# Interface edits in a minibinder against a DUF4136 protein

The target is a DUF4136 domain-containing protein from Campylobacterales.

Target sequence: MKKLFLALLLSSSLYSASLYTLDNVHSLNLYFSSEAAFLNQDKKTMLKNMVTDKLTKAGFTLGKTDASILVVKIDAIEVKGTHVIHIEVGLGEEVTTKRKDQIETFSYTYLSNKFIKTQDPDKATLEYLTLLVDEFIKAQKDDNE

Starting binder sequence: QKLTPREIFEEAFEEIVDADDLEGALAMFERHFDRAFDDYEGDDELRAEILSLGSLMYQFLLVLYGDDDEEEQ

Backbone model:
Amino acid sequence: MKKLFLALLLSSSLYSASLYTLDNVHSLNLYFSSEAAFLNQDKKTMLKNMVTDKLTKAGFTLGKTDASILVVKIDAIEVKGTHVIHIEVGLGEEVTTKRKDQIETFSYTYLSNKFIKTQDPDKATLEYLTLLVDEFIKAQKDDNE
Amino acid sequence: QKLTPREIFEEAFEEIVDADDLEGALAMFERHFDRAFDDYEGDDELRAEILSLGSLMYQFLLVLYGDDDEEEQ
Repeated sequence: MKKLFLALLLSSSLYSASLYTLDNVHSLNLYFSSEAAFLNQDKKTMLKNMVTDKLTKAGFTLGKTDASILVVKIDAIEVKGTHVIHIEVGLGEEVTTKRKDQIETFSYTYLSNKFIKTQDPDKATLEYLTLLVDEFIKAQKDDNE
Repeated sequence: QKLTPREIFEEAFEEIVDADDLEGALAMFERHFDRAFDDYEGDDELRAEILSLGSLMYQFLLVLYGDDDEEEQ
């Protein structure tokens, strides 16, 4: 049996690339999702509030109905006391494909992620989520200068 | 008694920790993935979830058994 379908799964770790895709992105809605067992609801709320505060201080308008969606996804496993965490920060937008049928769909126009192996998942999550959000903010500022 | 896709993979990881190396861990993971996927034949929504979670879990295994990641301790 061929089992190489997992090779396609490996290629899903994308580096962020900004080719002016963040030009004129000034309004956002935050979508925060996590099924990581170490993150209870209070920790999720704290992380969501931290991201919201950073975006607001950076000058983004939040809560506008038709705004692009900043997607934050956090997942993890724990094996023998070690956690592996995946953090994803992406900008989701409605796009129209250029192929013949010109489908309107939802797609990421910015994507950054990181896998972290750690013994302290709470600290690592805060540190690396902060890093990825700061990278998004910098990328947006760079595209708009 | 029916496990969600997430619970299936979490149970699989409890067995996989006994593997000696990445090759053994991937072989065990692949068996669990294939069984879960076959068990939900005809349920496109659950199969899509199995594919999505399986992709993530596979990458977790690569990181767990690898040491070329950005976080070095």

All structures and binding outcomes described here are computed predictions, not experimental measurements.

## Helix 3 and the target's strands

Step 1 applies E30W+L56V to the starting binder, and computationally the product binds far less favorably than this parent. The binder's Leu56, in helix 3, originally rests against the target's Asp75, His86 and Phe115, while Glu30 in helix 2 has no persistent contact. The variant yields no reliable pose. Valine may be too short to span that patch, although the new tryptophan could also contribute.

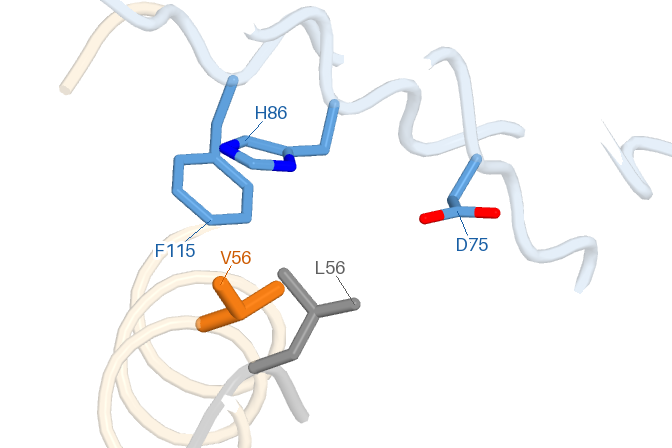
L56V beside target Asp75, His86 and Phe115, with the old side chain in gray, the new one in orange and target residues in blue. Dashes in these pictures mark polar contacts in a single prediction; a bond that most other predictions lack is treated as absent in the text.

Step 2 introduces L64Q+E71M, which sharply decreases binding in the structural model. In the parent, Leu64 of helix 3 covers the target's Val79 and Val84 and hydrogen-bonds through its backbone to Lys117, whereas Glu71 in the binder's tail only grazes target Tyr128. The variant cannot be placed with confidence. A polar amide would plausibly suit the valines poorly, but the edits are not separated.

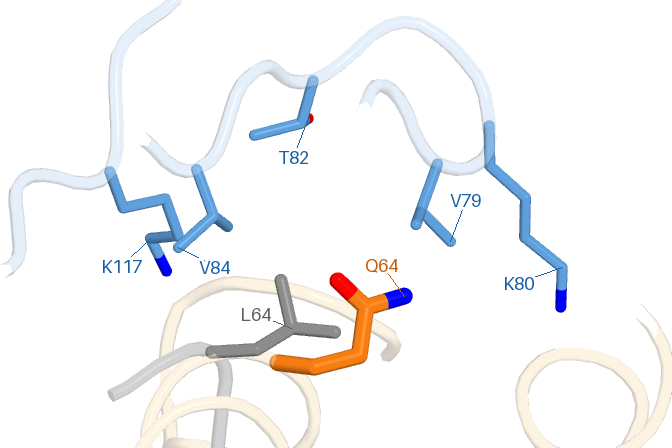
L64Q with target Val79, Lys80, Thr82, Val84 and Lys117.

In step 3, E70D+E71T leaves the predicted stability of the complex about unchanged, and the parent is kept. Binder position 70 has no lasting contact with either acidic side chain, and position 71 trades a light touch on target Tyr128 for one on Phe115. Such marginal contacts probably contribute little.

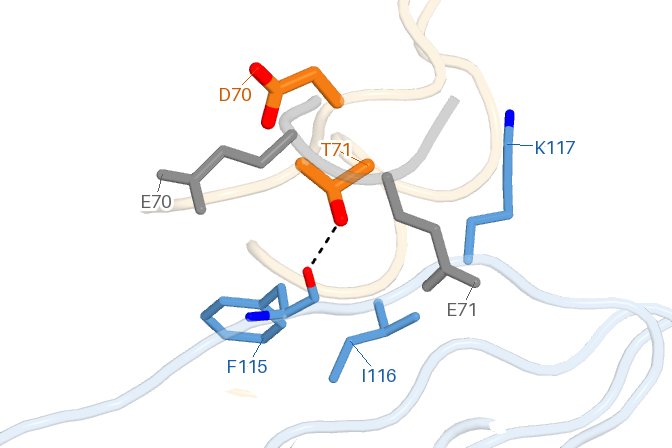
E70D+E71T near target Phe115, Ile116 and Lys117, with the old binder superimposed on the new pose.

Carrying F13M+F60M+D69T in step 4, the binder is expected to attach much more firmly, and it becomes the parent. Met13 in helix 1 keeps the phenylalanine's contact with target Ile77. Met60 in helix 3 retains the target's Asp75, Ala76, Ile77, Val84 and Phe115 but gives up Ile85 and His86. Tail position 69 stays unengaged.

The pose shifts, bringing binder Leu61 onto target Ile77 and binder Leu64 onto Ile77 and Thr82, while binder Val17 stops packing against target Val79. Flexible methionines may let the helices settle where rigid rings do not, though no single edit can be credited.

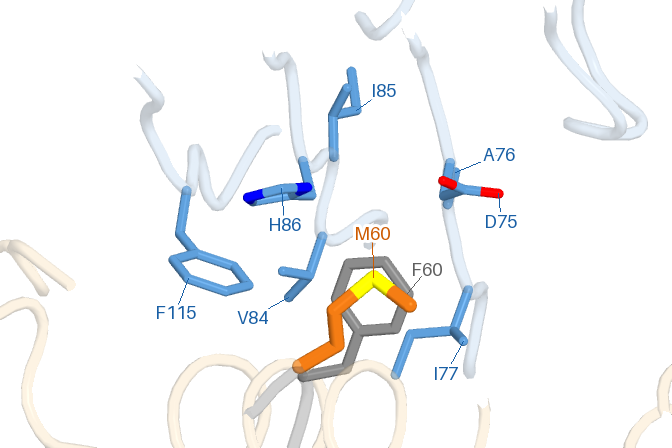
F60M among target Asp75, Ala76, Ile77, Val84, Ile85, His86 and Phe115.

## The hydrophobic center and its margins

Step 5 makes F33L+Q73R, and computed binding compares unfavorably with the parent's. In a shifted pose, Leu33 of helix 2 meets the target's Leu4 and Leu8, where Phe33 had no stable partner. At the binder's C terminus, Arg73 loses the faint contact of Gln73 with target Asn113. These contacts do not readily explain the decline.

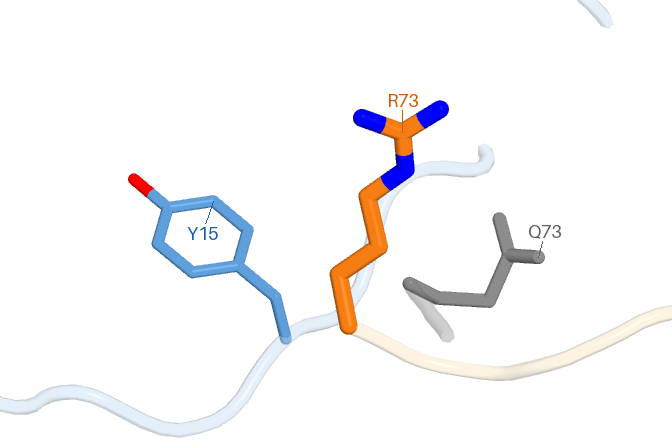
Q73R and target Tyr15, with the old binder superimposed on the new pose.

Step 6, Y58F+V63A, greatly reduces modelled binding. The binder's Val63 spans target Val84 and Phe115, but alanine reaches only Val84. Binder Phe58 gains a contact with target Leu9 that the tyrosine lacked, and binder Val17 returns to target Val79. Lost hydrophobic cover on Phe115 may outweigh these peripheral gains.

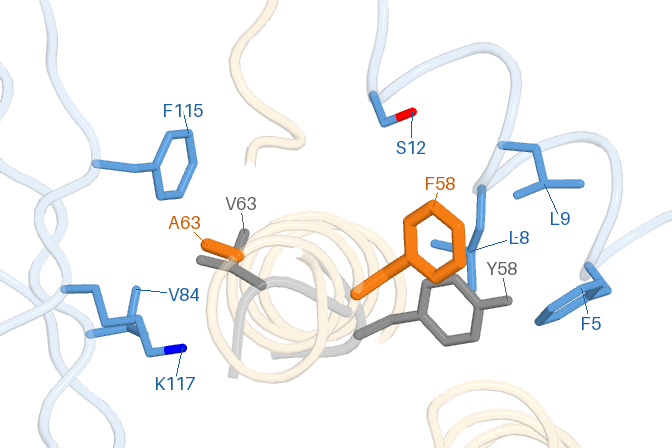
Y58F+V63A with target Phe5, Leu8, Leu9, Ser12, Val84, Phe115 and Lys117.

The predicted outcome of M60L+G66F, in step 7, is a strongly destabilized complex. In the parent, Met60 lies across the target patch around Ile77, Val84 and Phe115, and Gly66, just past helix 3, makes a backbone hydrogen bond to target Lys117. No dependable pose emerges for the variant. Branched leucine might fit the patch badly, or phenylalanine might hinder the turn out of the helix.

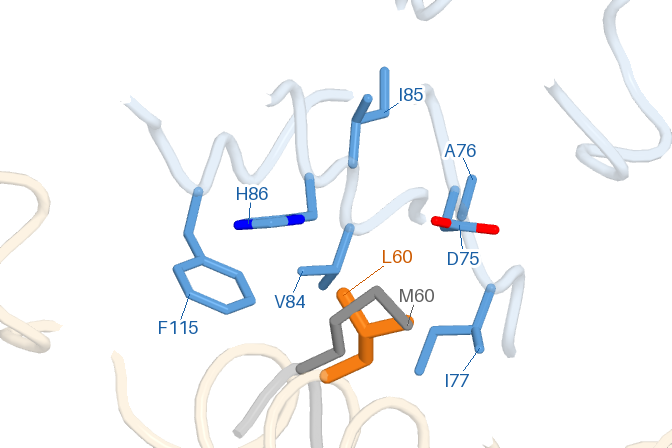
M60L amid target Asp75, Ala76, Ile77, Val84, Ile85, His86 and Phe115.

With M13F+Q59N in step 8, the binder is predicted to hold far less firmly. The restored Phe13 still meets target Ile77, Asn59 meets target Phe115 as Gln59 did, and binder Val17 regains target Val79. With the partners so similar, the contacts leave the loss unexplained.

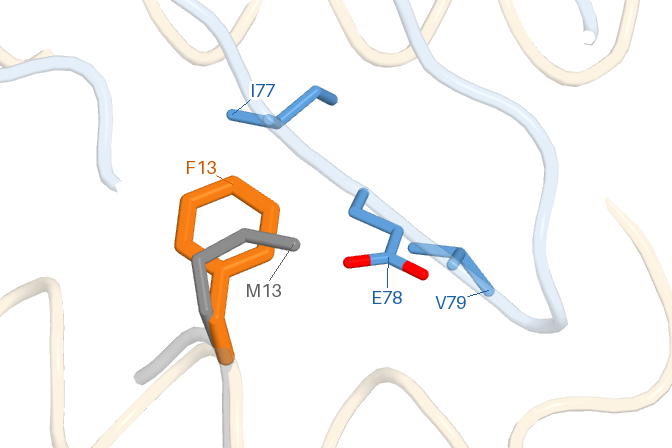
M13F next to target Ile77, Glu78 and Val79.

Step 9 tests Q59W+L61A, and the variant binds much less favorably than the parent in the calculation. Both positions lie in helix 3, where Gln59 contacts target Phe115 and Leu61 contacts target Ile77. The variant's placement is too uncertain to read. Tryptophan could crowd the interface, and alanine could leave Ile77 less covered.

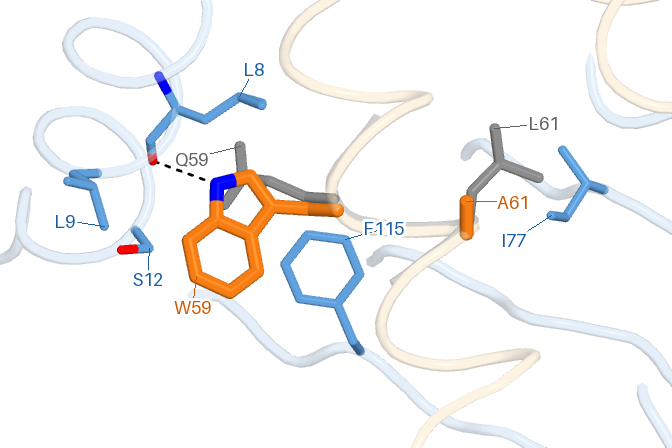
Q59W+L61A with target Leu8, Leu9, Ser12, Ile77 and Phe115.

According to the model, M60W+L61I+E71W in step 10 decreases binding severely. Beforehand, binder Met60 occupies the central patch, binder Leu61 adjoins target Ile77, and binder Glu71 leans on target Phe115. Afterward, no trustworthy arrangement is found. An indole may be too bulky at position 60, although either accompanying edit could share responsibility.

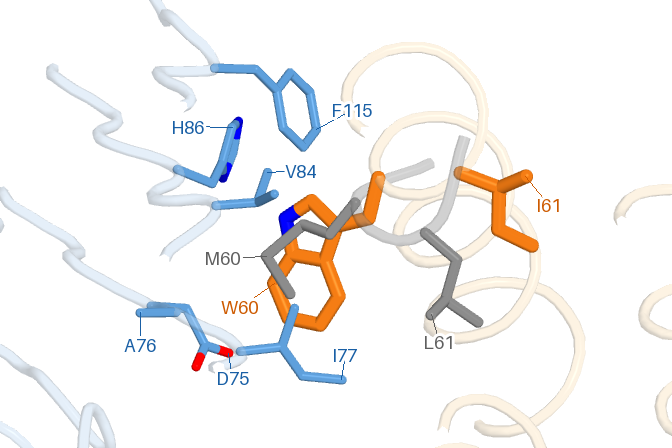
M60W+L61I facing target Asp75, Ala76, Ile77, Val84, His86 and Phe115.

Step 11, Q59N+E70V, stabilizes the predicted complex and supplies the new parent. The pose moves, yet the shorter Asn59 still meets target Phe115, and Val70, like Glu70, has no consistent partner, so the contacts offer no clear cause. Because Q59N also appears in step 8, M13F is the likelier source of that loss, unless E70V compensates here.

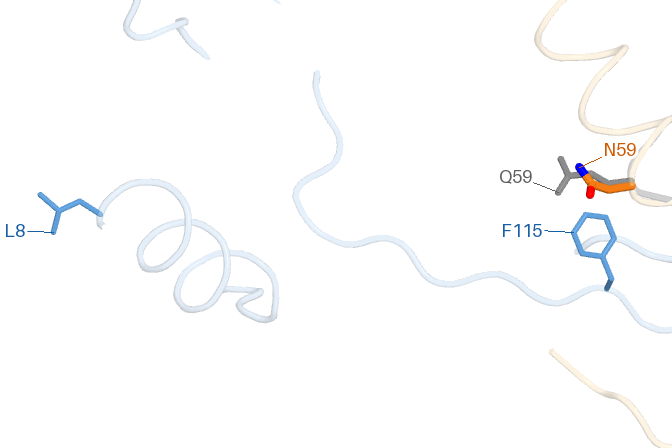
Q59N beside target Leu8 and Phe115.

## Helices 1 and 3 around the target's Ile77 and Val79

Bearing E11R+V17A+G66S in step 12, the binder is expected to attach much more weakly. Val17 in helix 1 skims the target's Glu78, Val79 and Lys80, and alanine no longer reaches Glu78. Binder position 11 remains unengaged, while Ser66 turns a slight contact with target Lys117 into a backbone hydrogen bond. The pose shifts and binder Phe9 leaves target Ile77, which may cost more than that bond returns.

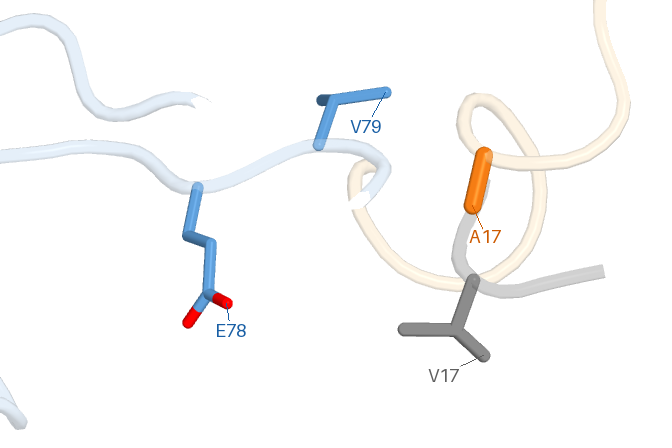
V17A opposite target Glu78 and Val79.

Step 13 brings E10I+L64I, and computed binding is far poorer than the parent's. Ile10 brushes target Glu35, where Glu10 had no regular contact. Ile64 keeps leucine's target partners, Ile77, Val79, Thr82, Val84 and Lys117, and adds Glu78. However, the binder moves and its Phe9 again loses Ile77. A β-branched side chain may sit less well in helix 3, but its effect is not isolated.

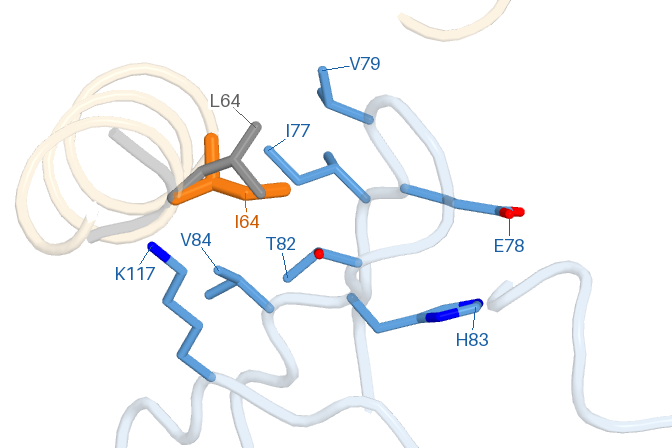
L64I among target Ile77, Glu78, Val79, Thr82, His83, Val84 and Lys117.

In step 14, V17L+L56T+L64M lowers modelled binding by a wide margin. Leu17 presses on target Ile77 and Val79, Met64 extends to target Glu78 and His83, and binder Met60 picks up target Asp75. In contrast, Thr56 keeps only target His86, losing Asp75 and Phe115, and binder Phe9 parts from Ile77. As in step 1, shortening Leu56 is a plausible liability, and the added contacts do not rescue the design.

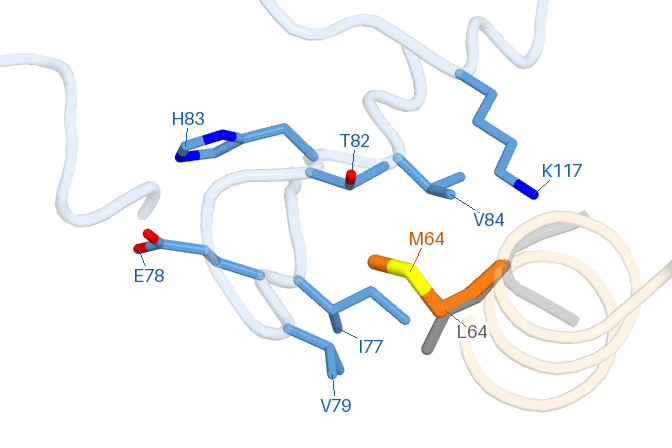
L64M with target Ile77, Glu78, Val79, Thr82, His83, Val84 and Lys117, the old binder overlaid on the new pose.

## The binder's loops and the target's sheet

Step 15, E71V+E72S, is predicted to stabilize the complex, and the variant becomes the parent. Where Glu71 had no settled contact, Val71 forms a backbone-to-backbone hydrogen bond with target Phe115. Ser72 hydrogen-bonds to target Lys114, replacing the glancing contact of Glu72 with Tyr128. Nearby, the backbones of binder Val63 and Thr69 bond to target Lys117, and binder Val70 settles against target Tyr128.

The tail appears to pair with the target's strand. Valine's preference for extended conformations could encourage this, though the two edits are tested only together.

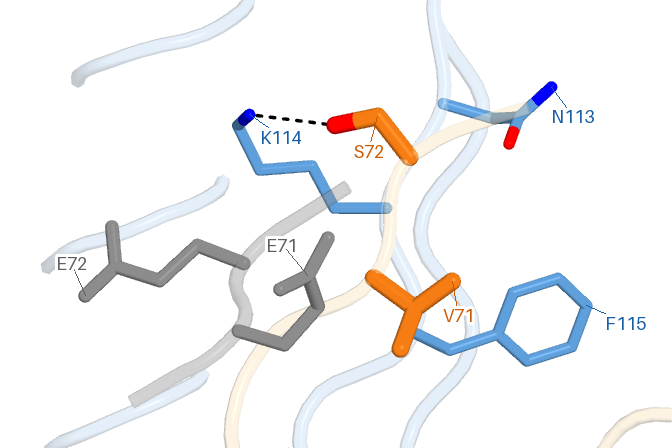
E71V+E72S along target Asn113, Lys114 and Phe115, with the old binder overlaid on the new pose.

Carrying A19L+M60Q in step 16, the binder is expected to attach less firmly, so the parent stands. Leu19, in a loop, builds alanine's light contact with target Lys80 into fuller packing. Gln60 keeps the target's Ile77, Val84 and Phe115 and hydrogen-bonds to the Val84 backbone, but loses Ala76.

The binder also gains a salt bridge from Arg6 to target Glu35, packing from Ile16 to target Val79, and a backbone bond from Val17 to target Lys80, while its Phe9 leaves Ile77. That loss, or the cost of burying an amide among nonpolar groups, may outweigh the gains.

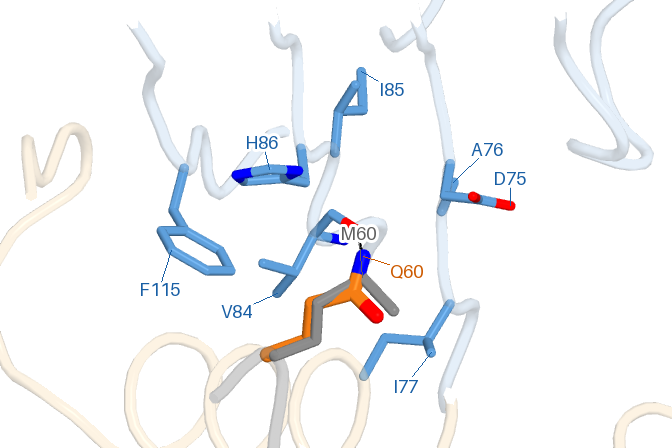
M60Q surrounded by target Asp75, Ala76, Ile77, Val84, Ile85, His86 and Phe115.

## The interface as a whole

The best design comes from step 15 and carries F13M+Q59N+F60M+D69T+E70V+E71V+E72S. It is predicted to bind far better than the starting binder, with a confidently modelled interface.

Final binder sequence: QKLTPREIFEEAMEEIVDADDLEGALAMFERHFDRAFDDYEGDDELRAEILSLGSLMYNMLLVLYGDDTVVSQ

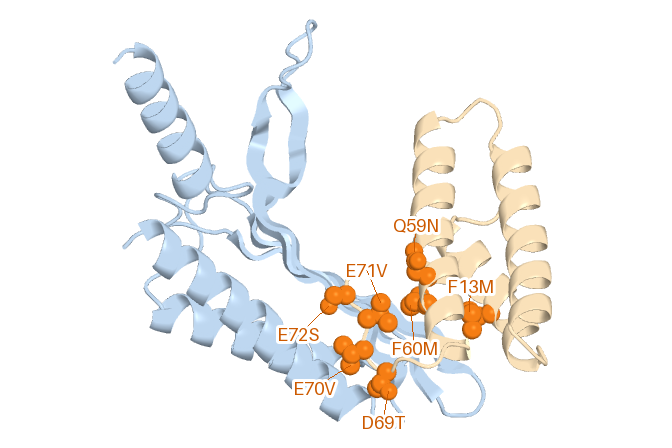
The final complex, with the target in pale blue, the binder in pale orange and side chains that differ from the start as orange spheres.

The predictions favor nonpolar cover over the target's Ile77, Val79, Val84 and Phe115, although each positional preference is inferred from combined edits. Binder position 60 does best with flexible, unbranched methionine. Met13, Phe9 and Leu61 of the binder join it around target Ile77. Leucine is favored at binder positions 56 and 64 and valine at 63, while asparagine is accommodated at 59.

At the margins, the binder's unedited Arg6 forms a salt bridge with target Asp75. The favored tail has uncharged threonine, valine, valine and serine at positions 69 to 72, hydrogen-bonding to the target's Lys114, Phe115 and Lys117 and resting on Tyr128.

The predictions disfavor designs that shorten binder positions 56, 61 or 63, replace Leu64, or put an aromatic, branched or polar residue at 60. They also argue against gaining peripheral contacts at the expense of packing between the binder's Phe9 and the target's Ile77.